Side-chain changes in a minibinder against an archaeal thioredoxin

The target is a thioredoxin from Archaea.

Target sequence: MIKEFDGDFEVIKRAKHALLWFSSPGCPPCKMIEPFMHELSERYKEVEFWEVDIEKYPRVAQTFEILNVPTLVYLKKGGEVDRQNLVRRKEEVEERLKKLLKV

Starting binder sequence: MNLDDLTPEEIFELFVEEFGGPWFYEQAEKRPEVFKRQFPRWARELGLDGEEYADEILEMVLERAKELQ

Structure prediction before any mutation:
Amino acid sequence: MIKEFDGDFEVIKRAKHALLWFSSPGCPPCKMIEPFMHELSERYKEVEFWEVDIEKYPRVAQTFEILNVPTLVYLKKGGEVDRQNLVRRKEEVEERLKKLLKV
Amino acid sequence: MNLDDLTPEEIFELFVEEFGGPWFYEQAEKRPEVFKRQFPRWARELGLDGEEYADEILEMVLERAKELQ
Repeated sequence: MIKEFDGDFEVIKRAKHALLWFSSPGCPPCKMIEPFMHELSERYKEVEFWEVDIEKYPRVAQTFEILNVPTLVYLKKGGEVDRQNLVRRKEEVEERLKKLLKV
Repeated sequence: MNLDDLTPEEIFELFVEEFGGPWFYEQAEKRPEVFKRQFPRWARELGLDGEEYADEILEMVLERAKELQ
């Protein structure tokens, strides 16, 4: 399940593993990846999936130095360990998720 | 794709075609140091050595942003 970010970053910082999906309304590439992002969120339940609307939370996007959407940021206990600025294929996201859980 | 043969102008067009949007241009204008820090990462995802081109591409991005205003 993908949760919509609501401003409470402490919940995300407490998560053992999280994926932040930065997006915006009217972003066609964001819509194209949506089906496999939902699929992965159901298969990788040890990872908390959060969608962050950069128009609603621009300061969060600035803190993470987000320049484009969609961008995925991979967190362990609130610390960034990886990111993807080019999100095209489910297999590439899945590889990063597996890496996140093994390390 | 034969990415090592691309000119800075061709690299620029690939970036704005893939990543261009109001947020992208706004951040490049307001926080150019963030652009320079992140651009090599983007270039690497495309198979390019982006560190050599960051300043040049930023200049082109900023010029395109002025045209869009």

Every structure and every effect on binding described here comes from computation, not from measurement.

The first variant changes the binder's second helix with Q27N, and predicted affinity decreases. Q27 rests against target L67. Asparagine keeps the amide but is one carbon shorter, so it may not reach, although the variant cannot be placed reliably enough to tell. The starting design remains the current lead.

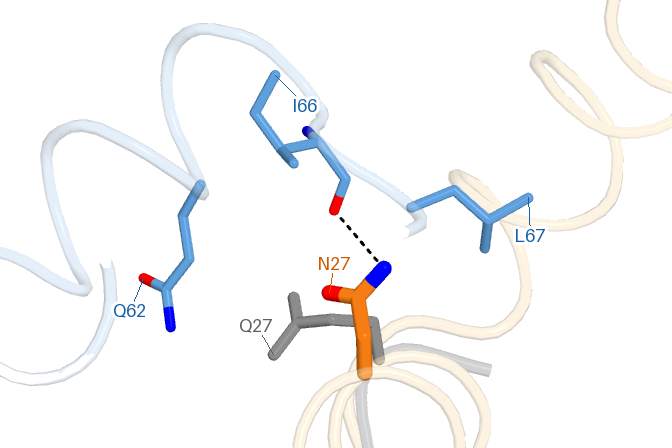
Q27N beside target Q62, I66 and L67, with the old side chain gray, the new one orange and target residues blue. Here and below, any dashes link polar atoms that lie close in one sampled model; some don't hold up in repeat predictions, and the text doesn't count them.

Combining R37L and Q38R in the third helix lowers predicted affinity sharply. In the current lead, R37 forms a salt bridge with target E65, and Q38 hydrogen-bonds to the same glutamate. Leucine cannot supply that bridge, a plausible cost, but the variant's binding mode is uncertain and the two changes are not separated.

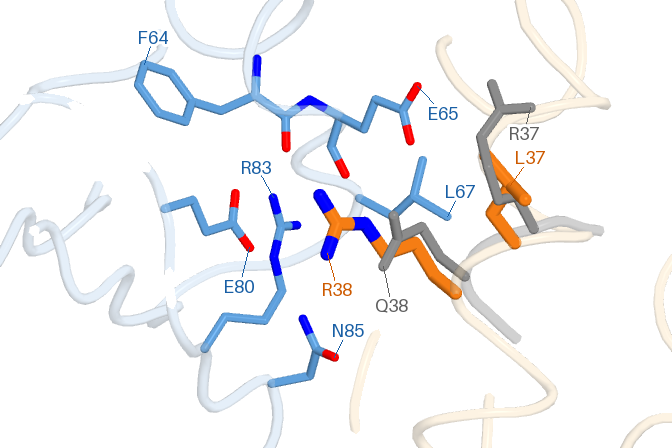
R37L and Q38R laid onto the starting pose, near target E65, L67 and R83.

Pairing Q38R with W42L brings a large increase in predicted affinity. R38 turns the hydrogen bond with target E65 into a salt bridge, despite lying near the positive target R83. The smaller L42 keeps tryptophan's contacts with target L67 and N85. Nearby, binder R41 gains a salt bridge to target D82 and a hydrogen bond to the backbone of target R83. Less bulk at 42 may let the helix settle more favorably, though neither change can be credited alone. This variant becomes the current lead.

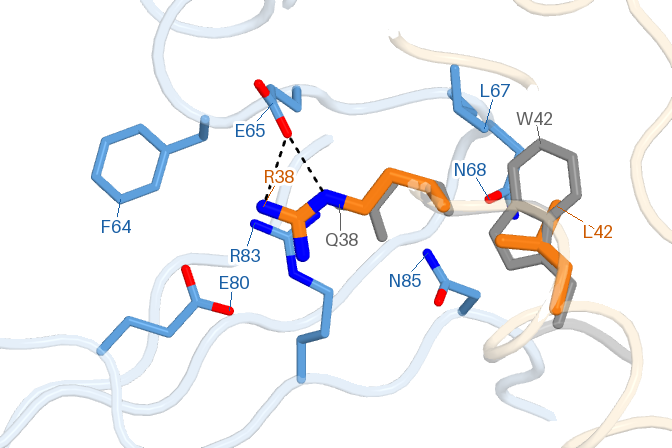
Q38R and W42L with target E65, L67, R83 and N85.

With E18D and E45L, predicted affinity falls steeply. D18 retains the contact with target L86 and the salt bridge to target R88. L45 touches only L86, whereas E45 lies along target Q84, N85 and L86 and hydrogen-bonds to the backbone of the latter two. A leucine side chain cannot make those bonds, which probably contributes to the loss.

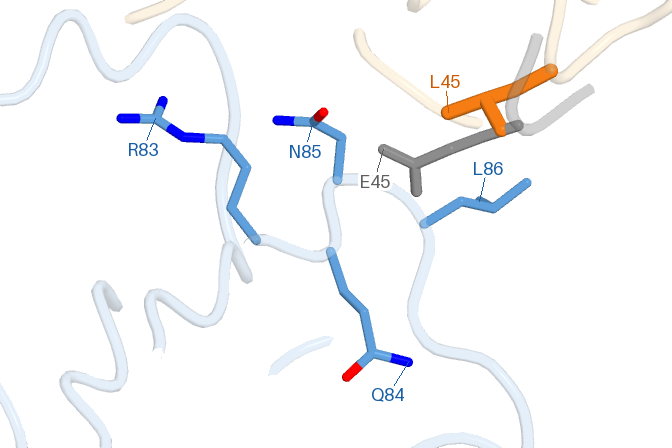
E45L beside target Q84, N85 and L86.

W23M causes a large decrease in predicted affinity. W23 spreads across target I54, P58, A61, Q62, I66 and L67 and hydrogen-bonds to the backbone of I66. Methionine reaches target N68 but gives up that bond and the helical residues P58, A61 and Q62. The site seems to suit a broad ring that carries a hydrogen-bond donor.

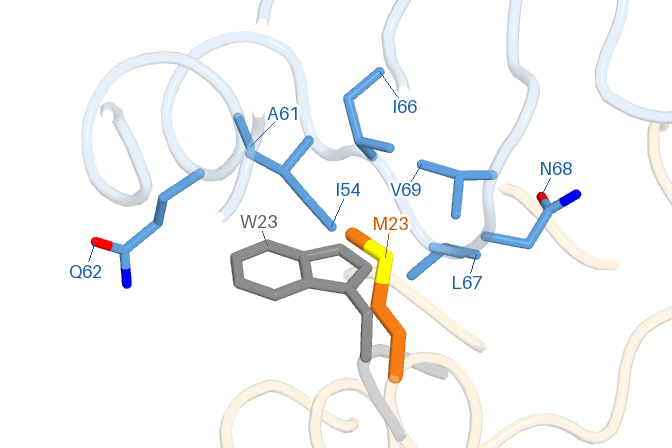
W23M among target I54, A61, Q62, I66, L67 and N68.

F15V, in the first helix, increases predicted affinity. Neither residue makes a lasting contact with the target, so the effect is presumably indirect, perhaps through the fit between the binder's helices. Elsewhere, binder F35 gains contact with target L67, and binder E45 adds a hydrogen bond to target N85. The change is carried into the current lead.

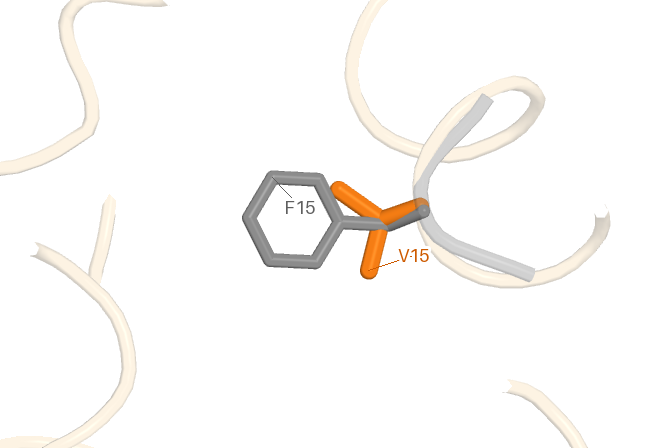
F15V, with no target residue close enough to draw.

When F19I and W23Y are made together, predicted affinity drops greatly. F19 touches target N68, N85 and L86, but I19 reaches only N68. Y23, although aromatic, loses target P58, A61 and Q62 and the backbone bond to I66, just as methionine does. Both changes shrink the interface, and either could be costly.

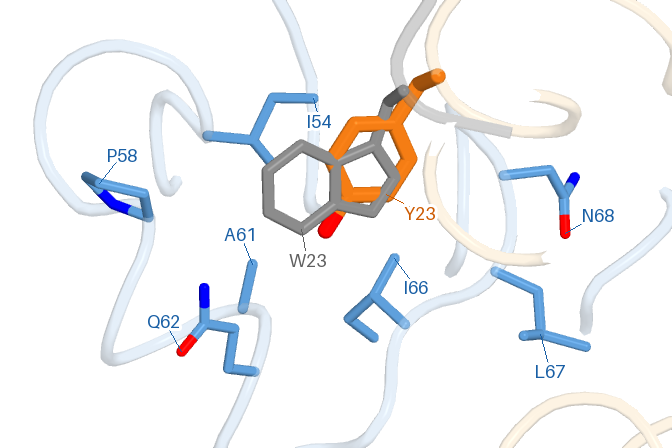
W23Y with target I54, P58, A61, Q62, I66 and L67.

E45V decreases predicted affinity. Valine only grazes target L86, and the glutamate's hydrogen bonds to target N85 and L86 are gone. Together with the earlier leucine, this suggests that the target loop needs a polar partner for its backbone, which a hydrocarbon side chain cannot provide.

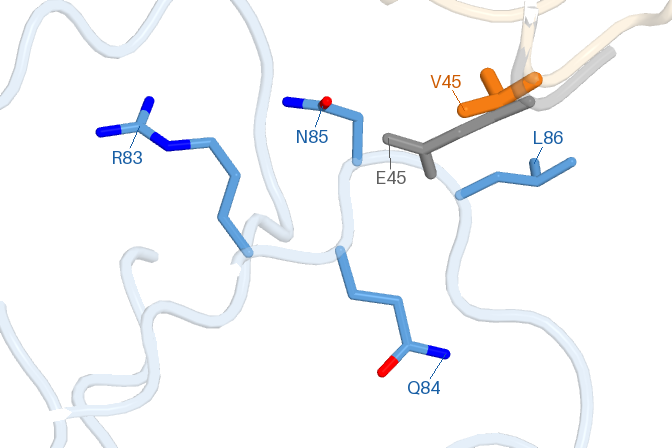
E45V near target Q84, N85 and L86.

R31L, in a binder loop, leaves predicted affinity essentially unchanged. Leucine still lies against target Q62 but lacks arginine's hydrogen bond to its backbone. That bond appears to be dispensable, or else its loss is offset. The current lead keeps R31.

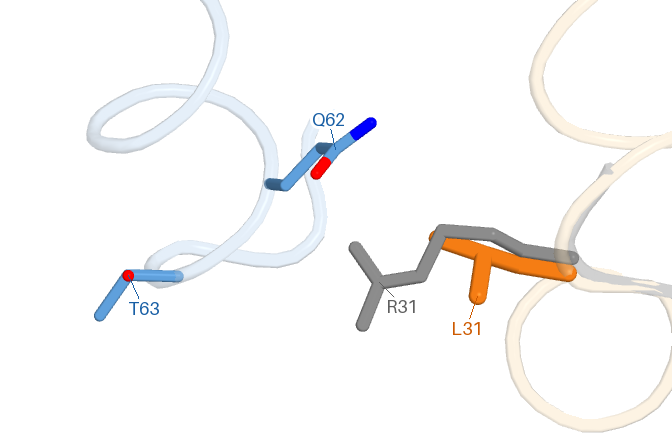
R31L next to target Q62 and T63.

The variant carrying Q27H and R38I shows a large decrease in predicted affinity. H27 merely brushes target Q62 and L67, where glutamine sits against L67. I38 still touches target E65 and L67 but cannot pair with the glutamate's charge. The missing salt bridge is a likely contributor, though the histidine may share the blame.

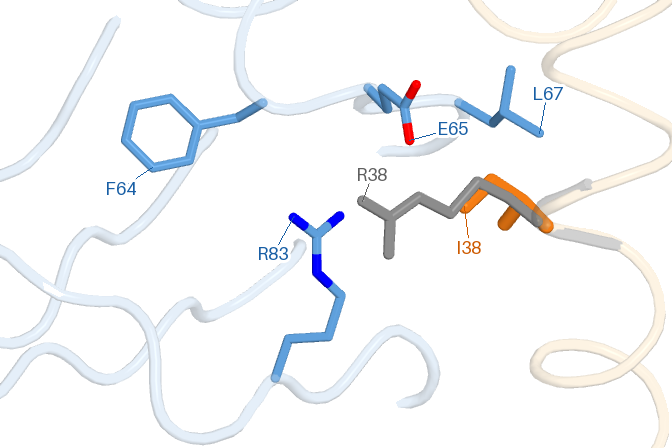
R38I with target F64, E65, L67 and R83.

With L42S, predicted affinity goes down. Serine makes a hydrogen bond to target N85 in place of leucine's packing against target L67 and N85. A small polar group apparently does not make up for the nonpolar bulk removed.

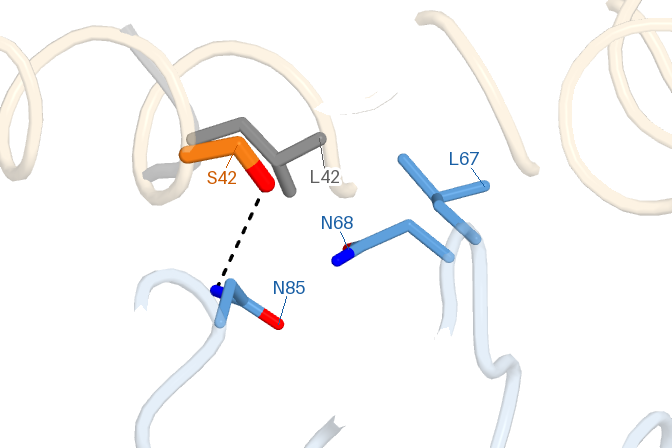
L42S beside target L67, N68 and N85.

E18D combined with R31S reduces predicted affinity substantially. D18 no longer holds target L86 or R88, and S31 loses touch with target Q62. Binder W23 and Q27 also lose their contacts with target I66 and L67, respectively. With two side chains shortened at once, the cause is ambiguous.

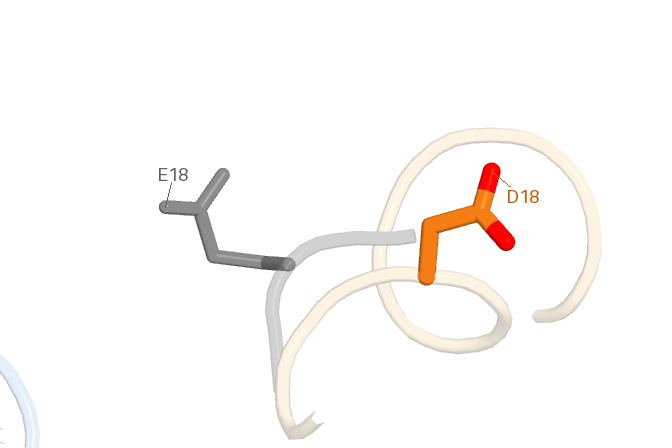
E18D, with the old binder laid onto the new pose and no target residue close enough to draw.

Made alone, E18D again gives a steep decrease in predicted affinity. The salt bridge to target R88 and the contact with target L86 disappear, and binder Q27 and L42 both lose target L67. Aspartate has the same charge as glutamate but is one methylene shorter, so reach is the likely issue. This change could account for much of the loss in both earlier pairs that contain it, although D18 keeps its contacts when paired with E45L.

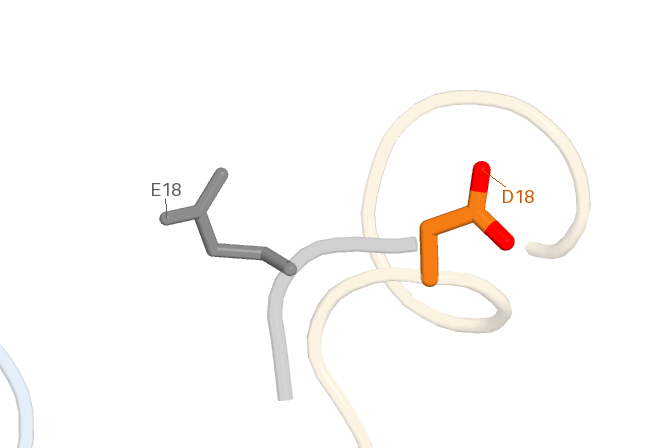
E18D alone, with the old binder overlaid on the new pose and no target residue within drawing range.

F19L with R38N lowers predicted affinity. Like isoleucine, L19 keeps target N68 but loses N85 and L86. N38 stays against target L67 and offers target E65 a neutral hydrogen bond in place of the salt bridge. Either the lost ring or the lost charge could explain the result.

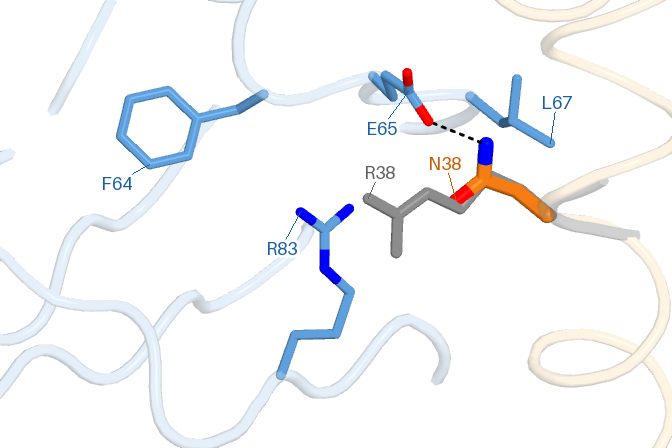
R38N near target F64, E65, L67 and R83.

A43V in the third helix and D49P in the following loop together increase predicted affinity. Neither position contacts the target steadily, before or after, and binder F35 and L42 actually lose target L67, so the contacts do not explain the gain. Proline might stiffen the loop, and valine might improve internal packing. Both changes join the current lead.

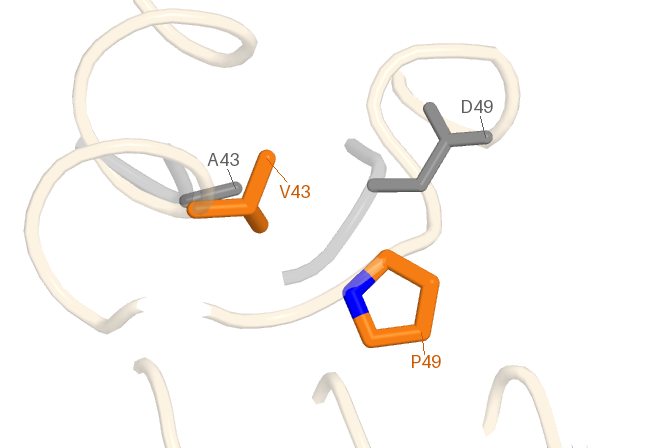
A43V and D49P, with no target residue near enough to show.

L46E decreases predicted affinity by a wide margin. Glutamate gains a salt bridge to target R88 but gives up leucine's contact with target L86, and binder E45 stops packing against L86 too. Covering that nonpolar side chain seems to be worth more than another charge pair with R88, which binder E18 already engages in the current lead.

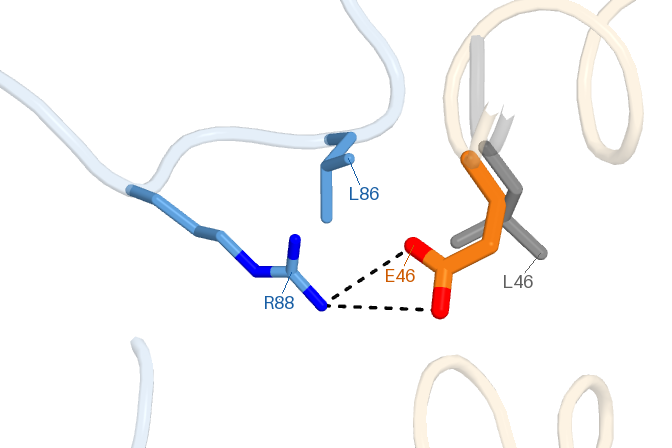
L46E beside target L86 and R88.

The best design overall carries F15V, Q38R, W42L, A43V and D49P. Its predicted affinity is far above that of the start, and its interface is modelled with confidence.

Final binder sequence: MNLDDLTPEEIFELVVEEFGGPWFYEQAEKRPEVFKRRFPRLVRELGLPGEEYADEILEMVLERAKELQ

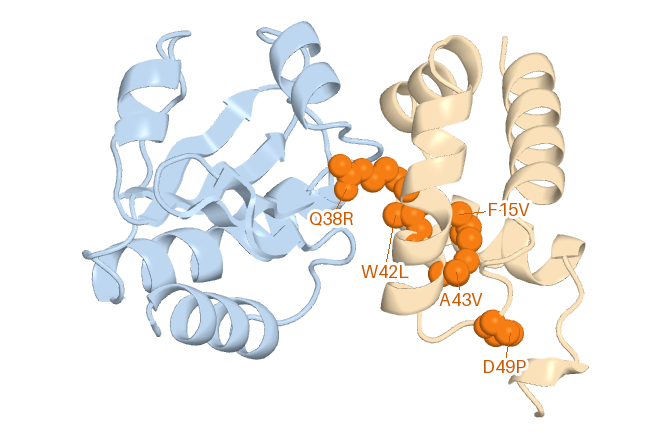
The whole final complex, with the target pale blue, the binder pale orange and side chains that differ from the start as orange spheres.

The predictions favor a binder that grips two target loops, E65 to N68 and N85 to R88. At the first, tryptophan at binder position 23 bonds to the backbone while covering the adjacent helix, and binder F24 and Q27 lie against target L67. Arginines at 37 and 38 pair with target E65, with R38 favored in the company of leucine at 42. At the second loop, the binder does best with glutamate at 18 to reach target R88, glutamate at 45 to bond to the backbone, and phenylalanine at 19 and leucine at 46 to cover target L86. Away from the interface, binder V15 and the combination of V43 and P49 are also preferred, while position 31 tolerates leucine.

The predictions disfavor shorter side chains at binder positions 18 and 27, smaller substitutes for W23, a nonpolar residue at 45, and trading the leucine at 42 or 46 for a polar contact.